# Designing a minibinder for a Eubacteriales nucleotidyltransferase domain-containing protein

Target: MMFGINKKILDEIVYILSTDENIVNAYIFGSRARGDFKDYSDIDIALFVEDGNRSSTIAVDINEINCIYKFDIVMIKESTTKELLDNIRRDGVKIYQRS

Starting binder: SLEEAERALEAYDRLKESRRKLEAGEHTLSVRAEAIRSFIELADAIGLEYDPEELQNLLDVSVETILALIAAADSKESREEIAERVERYRAANQ

Predicted starting complex, target first:
Amino acid sequence: MMFGINKKILDEIVYILSTDENIVNAYIFGSRARGDFKDYSDIDIALFVEDGNRSSTIAVDINEINCIYKFDIVMIKESTTKELLDNIRRDGVKIYQRS
Amino acid sequence: SLEEAERALEAYDRLKESRRKLEAGEHTLSVRAEAIRSFIELADAIGLEYDPEELQNLLDVSVETILALIAAADSKESREEIAERVERYRAANQ
Repeated sequence: MMFGINKKILDEIVYILSTDENIVNAYIFGSRARGDFKDYSDIDIALFVEDGNRSSTIAVDINEINCIYKFDIVMIKESTTKELLDNIRRDGVKIYQRS
Repeated sequence: SLEEAERALEAYDRLKESRRKLEAGEHTLSVRAEAIRSFIELADAIGLEYDPEELQNLLDVSVETILALIAAADSKESREEIAERVERYRAANQ
């Protein structure tokens, strides 16, 4: 069970991401990526996008998955702090890449 | 530990709010999932055993089962007992 997440749920996340051509790739980061999570821990997902000004329903769609997890979706933009980018670079695990 | 006891008290309060919403008829996925997450956090902190896979399945079963989990946690350690433990830990750390 990668990240402490049922494979079916992880597959649903990836499918939802694949429905939006604006998403270039995505990473799980934070405790779920490091492996020091608790069963109740949030799932932090960073989305790298082509157009940072385009609106998206991805966060809503992912949080409507029938599961107990709470997803914290962060869209990476030019305004994103260096600290957050460094955390993702250090700990992040890629879960999705646009074909 | 103090950290665990403090987390237990916070989780208890979130669980109590989720119970109120469920009893009032608010049965959305968000409320049910928050109830289960808060139960897991409380259970970890007070040493109540649970099966994570079974808890995931509760989203599809019934609100009554979720309410029974809340009652079981309260029977294991009430809010007053948790709060007393917090105060004991704080006194010991002075």

All structures and effects on binding here are computed predictions, not measurements.

## Trial 1: glutamine in place of Arg37, valine in place of Glu41

What happens to affinity when these replacements enter the binder?

Prediction: Affinity falls, so the starting design remains the running best.

On binder helix 2, Gln37 keeps arginine's hydrogen bond to the backbone of target Ile68 but no longer reaches target Lys70. Val41 still rests against target Tyr40. Arginine's length may matter, since a new salt bridge from binder Asp44 to target Lys38 does not rescue the pair.

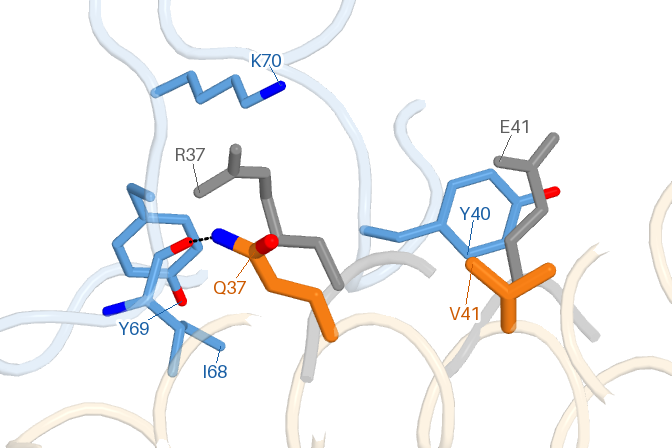
Gln37 and Val41 near target Tyr40, Ile68 and Lys70, with old side chains gray, new ones orange and target residues blue. Throughout, dashed lines are the polar contacts of just the one model drawn; the text follows the consensus of the predictions, so the two can differ.

## Trial 2: valine in place of Lys16, alanine in place of Thr65

Would ordering this variant give me a better binder?

Prediction: Yes, a better binder, and both replacements carry forward.

Neither position, on helices 1 and 4, steadily touches the target before or after, so contacts do not explain the gain.

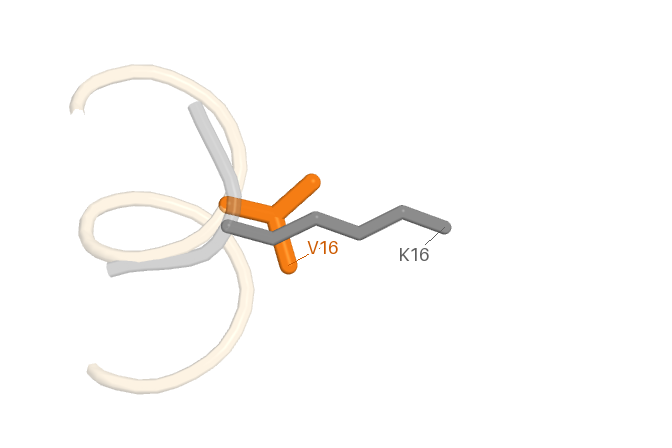
Valine in place of Lys16, with no target residue close enough to draw.

## Trial 3: phenylalanine in place of Arg37, arginine in place of Glu41

How does this pair affect complex formation?

Prediction: Complex formation is disfavoured.

Phe37 abandons target residues 68 to 70 and joins Arg41 against target Tyr40. Its ring cannot donate arginine's hydrogen bond, a plausible cost. Binder Arg7, Leu29 and Ala33 also lose contacts.

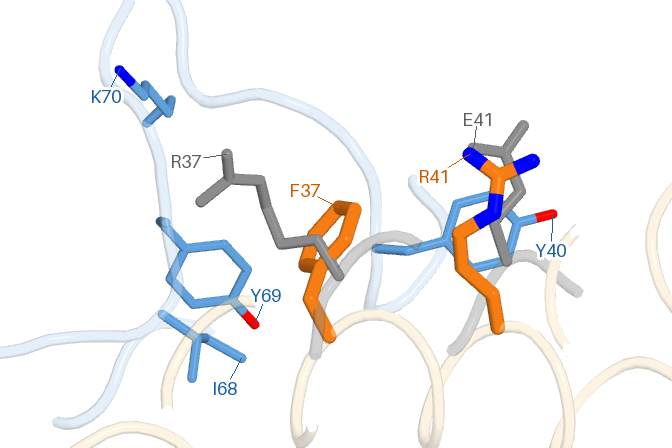
Phe37 and Arg41 near target Tyr40, Ile68 and Lys70.

## Trial 4: isoleucine in place of Arg37, aspartate in place of Glu41

If I introduce these, does binding go down?

Prediction: Yes, it drops sharply.

No reliable bound arrangement emerges. Both side chains are shorter, and isoleucine offers no hydrogen bond, which may weaken the hold on target Ile68 and Tyr40 together.

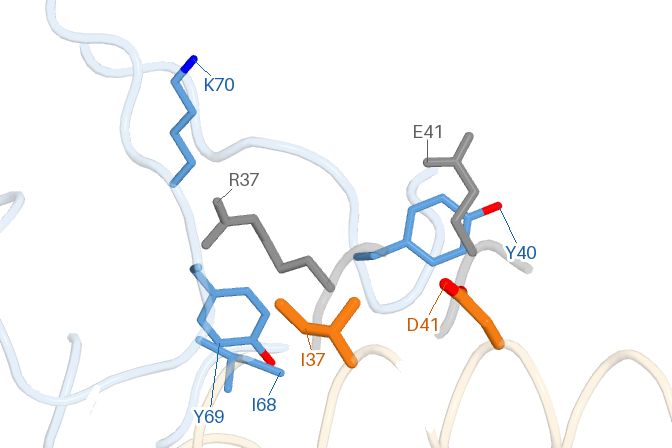
Ile37 and Asp41 with target Tyr40, Ile68 and Lys70.

## Trial 5: methionine in place of Ala33, lysine in place of Glu41

Would this variant outcompete the running best?

Prediction: No, it would plausibly lose by a wide margin.

Ala33, on helix 2, sits against target Ile68, whereas Met33 only grazes target Asn63, Ile65 and Cys67. Methionine may be too large here, although Lys41, still against target Tyr40, also reverses a charge.

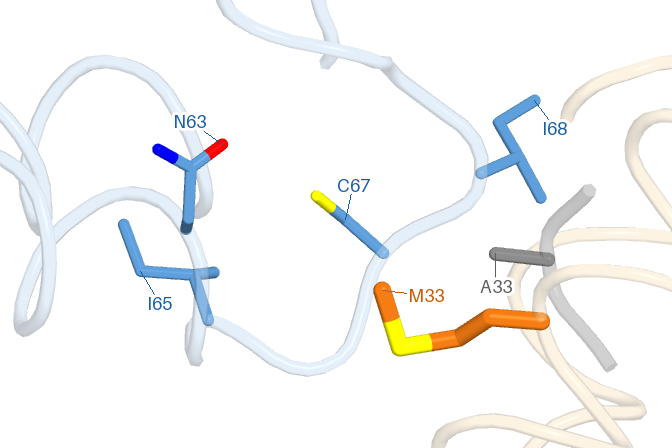
Methionine in place of Ala33, near target Asn63, Ile65, Cys67 and Ile68.

## Trial 6: methionine in place of both Gln56 and Leu59

Is this likely to hurt the interaction?

Prediction: Yes, it likely does.

Both methionines, on helix 3, touch target Ile68. However, Gln56's hydrogen bonds to the backbone of target Asn66 and Ile68 disappear, as does binder Asp60's bond to target Asn66. Nonpolar contact seems a poor substitute.

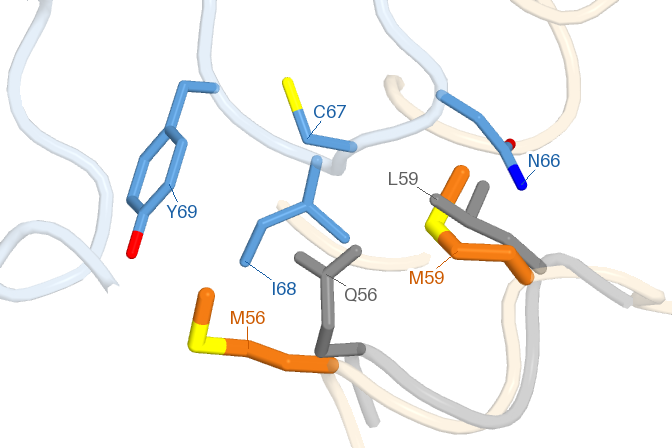
Met56 and Met59 beside target Asn66, Cys67, Ile68 and Tyr69.

## Trial 7: glycine in place of Glu41, asparagine in place of Tyr50

What happens to affinity with these replacements?

Prediction: Affinity falls steeply.

Gly41 has no side chain to lay against target Tyr40 and may loosen its helix. In the binder's loop, Asn50 loses tyrosine's hydrogen bond to target Asp39.

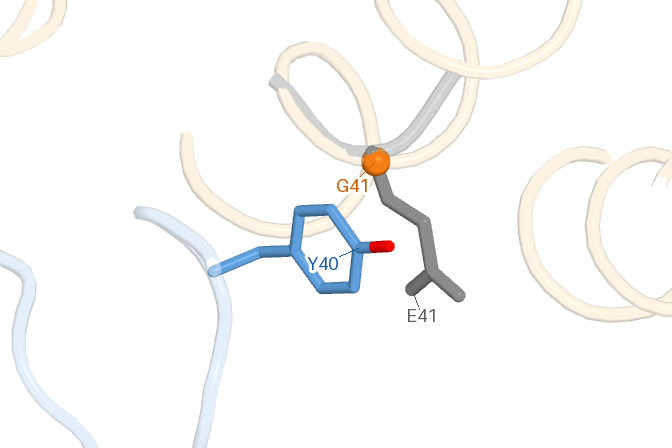
Glycine in place of Glu41, near target Tyr40.

## Trial 8: lysine in place of Glu53, arginine in place of Gln56

Would ordering this pair improve my binder?

Prediction: No, it gives a worse binder.

Position 53 makes no steady contact either way. Arg56 loses glutamine's hydrogen bonds and merely brushes target Met1, Ile68 and Tyr69, suggesting that hydrogen-bonding ability needs the right geometry.

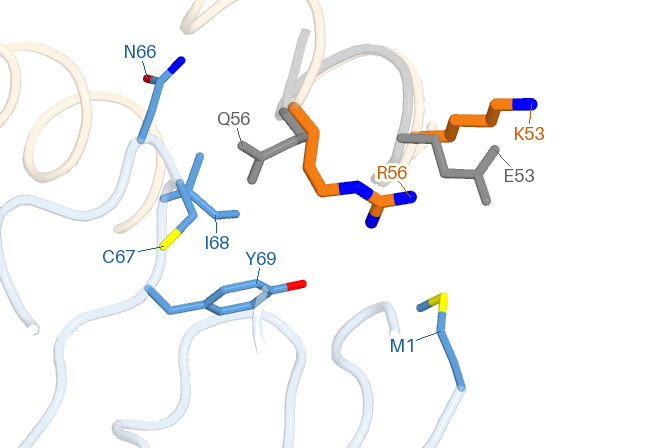
Arg56 and Lys53 with target Met1 and Asn66 through Tyr69.

## Trial 9: methionine in place of Glu41, phenylalanine in place of Tyr50

What do these do to complex formation?

Prediction: They leave it about unchanged and are not kept.

Met41 maintains contact with target Tyr40, while Phe50, lacking a hydroxyl, lets go of target Asp39. Unless the replacements offset each other, neither that hydrogen bond nor Glu41's charge is essential.

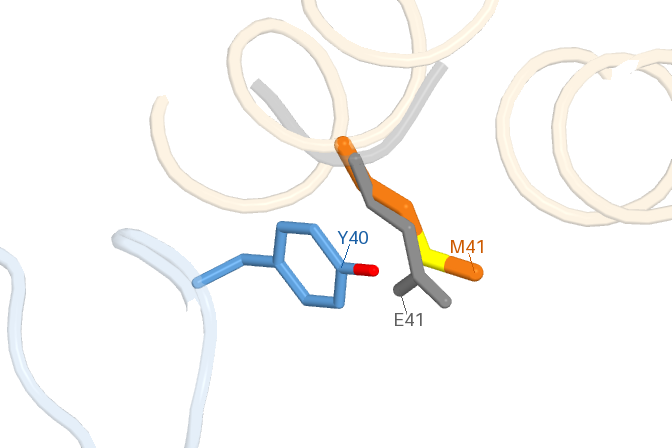
Methionine in place of Glu41, beside target Tyr40.

## Trial 10: phenylalanine in place of Ala72, glutamate in place of Tyr89

Does binding go down if I introduce these?

Prediction: No, it goes up, making this the running best.

These positions, on helices 4 and 5, have no lasting target contact in either design. An effect through the binder's fold is possible, but unproven.

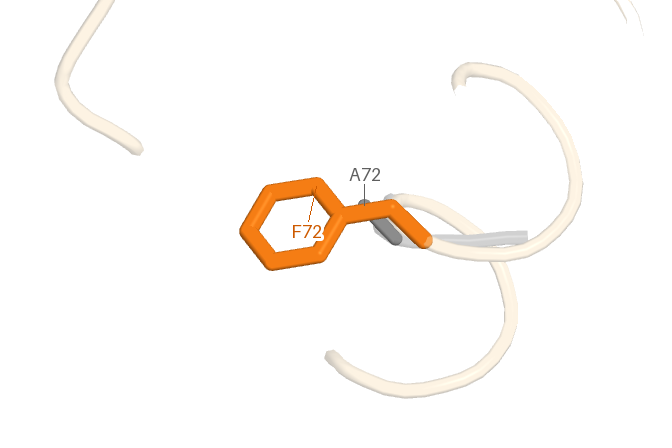
Phenylalanine in place of Ala72, with no target residue within drawing range.

## Trial 11: arginine in place of Leu29, isoleucine in place of Glu41

Would this variant beat the running best to the target?

Prediction: No, it would plausibly lose heavily.

The binder docks differently. Position 29, on helix 2, trades packing against target Glu64 for a hydrogen bond to the backbone of target Asn63. Ile41 leaves target Tyr40 for target Thr57. Either replacement could drive the shift.

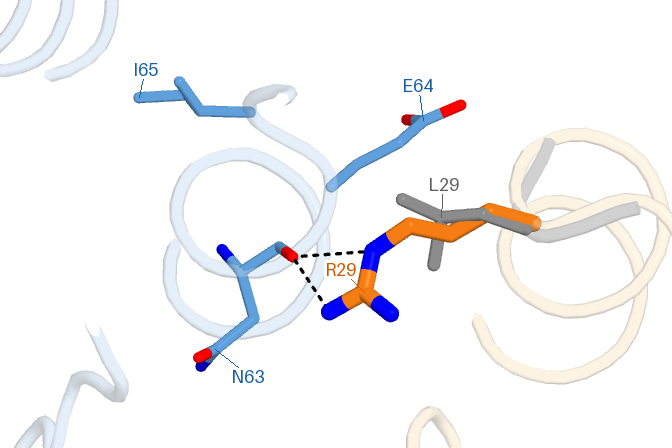
Arginine in place of Leu29 near target Asn63, Glu64 and Ile65, with the old binder overlaid on the new pose.

## Trial 12: tryptophan in place of Tyr50, asparagine in place of Gln56

Could these harm the interaction?

Prediction: Yes, probably severely.

Trp50 loses target Asp39. Gln56, which by now hydrogen-bonds to target Tyr69, gives way to a shorter amide that scarcely reaches target Ile68. Trial 9 tolerates losing the Asp39 bond, so suspicion falls on asparagine's reach or tryptophan's bulk.

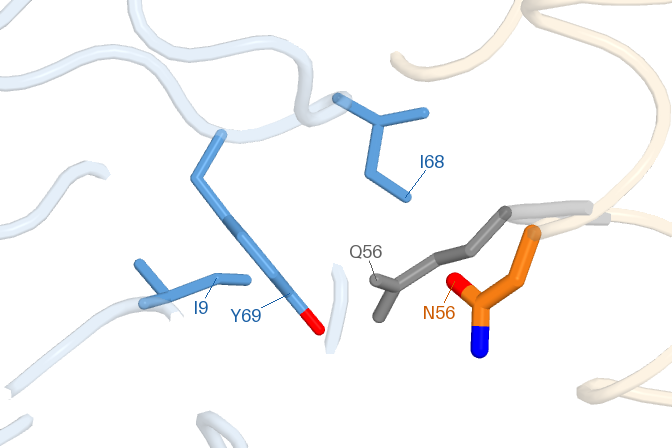
Asparagine in place of Gln56, with target Ile9, Ile68 and Tyr69.

## Trial 13: glycine in place of both Arg37 and Pro52

How does affinity respond?

Prediction: Affinity falls greatly.

The binder has no dependable placement. The glycines remove Arg37's hold on target residues 68 to 70 and the proline ring that meets target Asp39, and may make both helices more flexible.

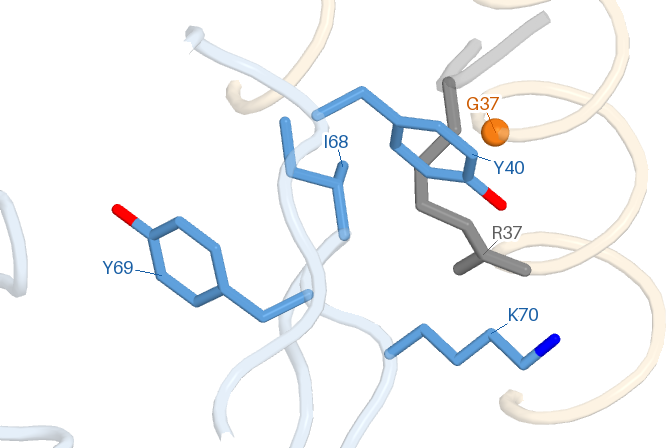
Glycine in place of Arg37, with target Tyr40, Ile68 and Lys70.

## Trial 14: alanine in place of Asp44, leucine in place of Pro52

Would this order give me a better binder?

Prediction: Yes, and it becomes the running best.

Ala44, on helix 2, has only a light touch on target Tyr40, where aspartate packed. Leu52, on helix 3, takes over proline's contact with target Asp39. Leucine may fit better, or removing a negative charge near this acidic residue may help.

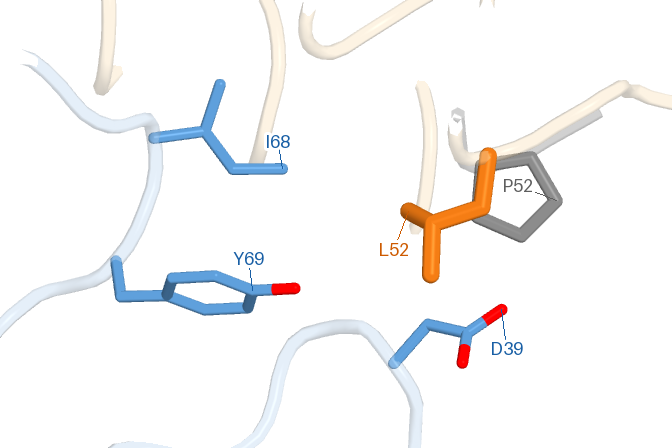
Leucine in place of Pro52, near target Asp39, Ile68 and Tyr69.

## Trial 15: valine in place of Leu52, tyrosine in place of Leu59

How does complex formation fare?

Prediction: It is strongly disfavoured.

Val52 still meets target Asp39, and Tyr59 adds hydrogen bonds to target Asn66 and Cys67. Yet binder Leu29 and Ala33 lose their hold on target Glu64 and Ile68, so the larger ring may push helix 2 away.

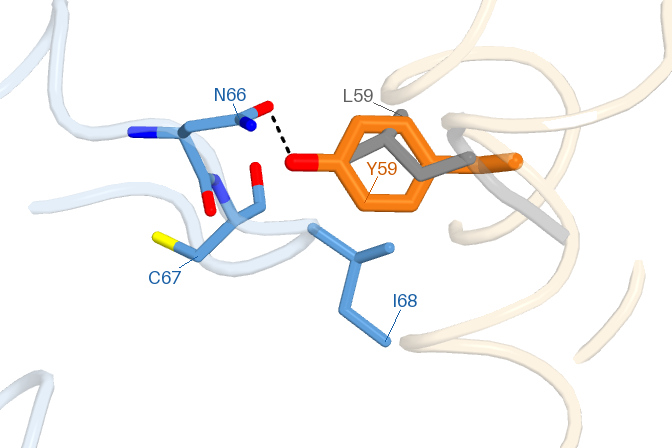
Tyrosine in place of Leu59, beside target Asn66, Cys67 and Ile68.

## Trial 16: arginine in place of Ala44, glutamine in place of Leu55

If I make these replacements, does binding drop?

Prediction: Yes, drastically.

No trustworthy complex emerges. The original residues only skim target Tyr40 and Ile68, respectively, so lost contacts explain little. Arginine may crowd the interface, or glutamine may disturb the binder's own packing.

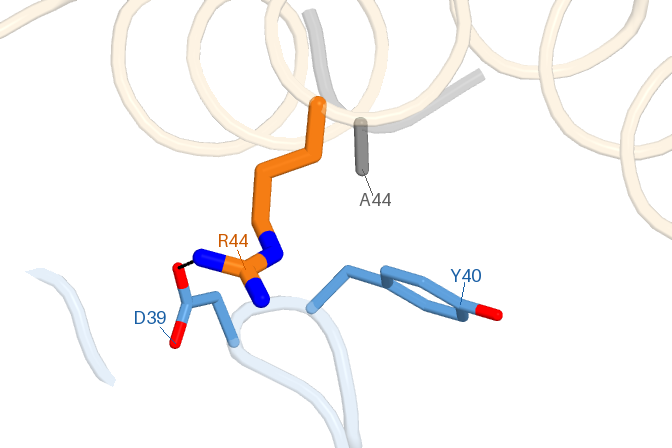
Arginine in place of Ala44, with target Asp39 and Tyr40.

## Trial 17: leucine in place of Glu41, methionine in place of Leu59

Would this variant outcompete the running best?

Prediction: No, plausibly it would lose.

Leu41 stays against target Tyr40, while Met59 shifts from target Asn66 and Cys67 to Cys67 and Ile68. These modest differences do not clearly explain the loss.

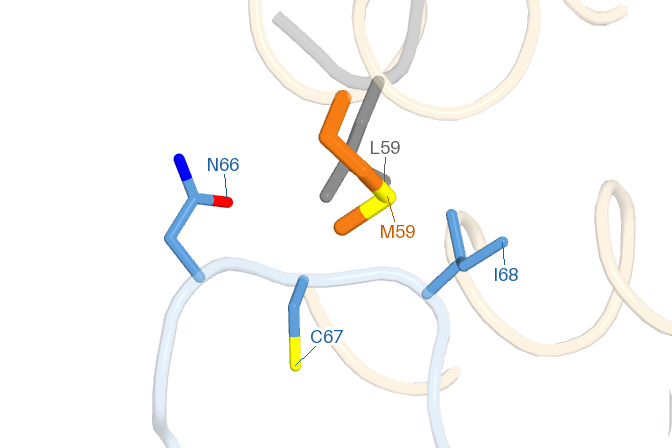
Methionine in place of Leu59, beside target Asn66, Cys67 and Ile68.

## What this target wants

The overall best comes from trial 14 and carries Val16, Ala44, Leu52, Ala65, Phe72 and Glu89. It is predicted to bind far better than the starting design, with a confidently modelled interface.

Final binder: SLEEAERALEAYDRLVESRRKLEAGEHTLSVRAEAIRSFIELAAAIGLEYDLEELQNLLDVSVEAILALIAFADSKESREEIAERVERERAANQ

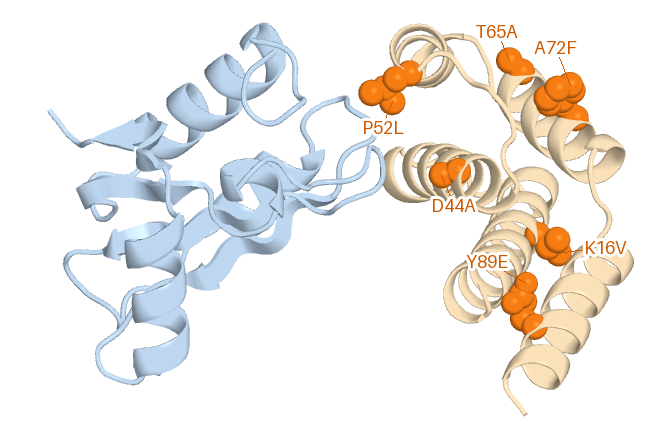
The final complex, with the target pale blue, the binder pale orange and changed side chains as orange spheres.

The predictions favour a binder that holds two target loops, though paired replacements leave each residue's share uncertain.

Around target residues 64 to 70, they favour long hydrogen-bond donors: Arg37 for the backbone of target Ile68 and Gln56 for target Tyr69. Small Ala33 and nonpolar Ile36 cover target Ile68, Leu29 and Leu59 pack alongside, and Asp60 hydrogen-bonds to target Asn66.

At target Asp39 and Tyr40, they favour packing from binder Ile40, Glu41, Tyr50 and Leu52, with a small residue at 44. Methionine at 41 with phenylalanine at 50 is tolerated.

Avoid shortening Arg37 or Gln56, adding bulk at 33, 44 or 59, and placing glycine in the contacting helices. Extra hydrogen bonds do not guarantee a predicted gain, while positions away from the interface can provide one.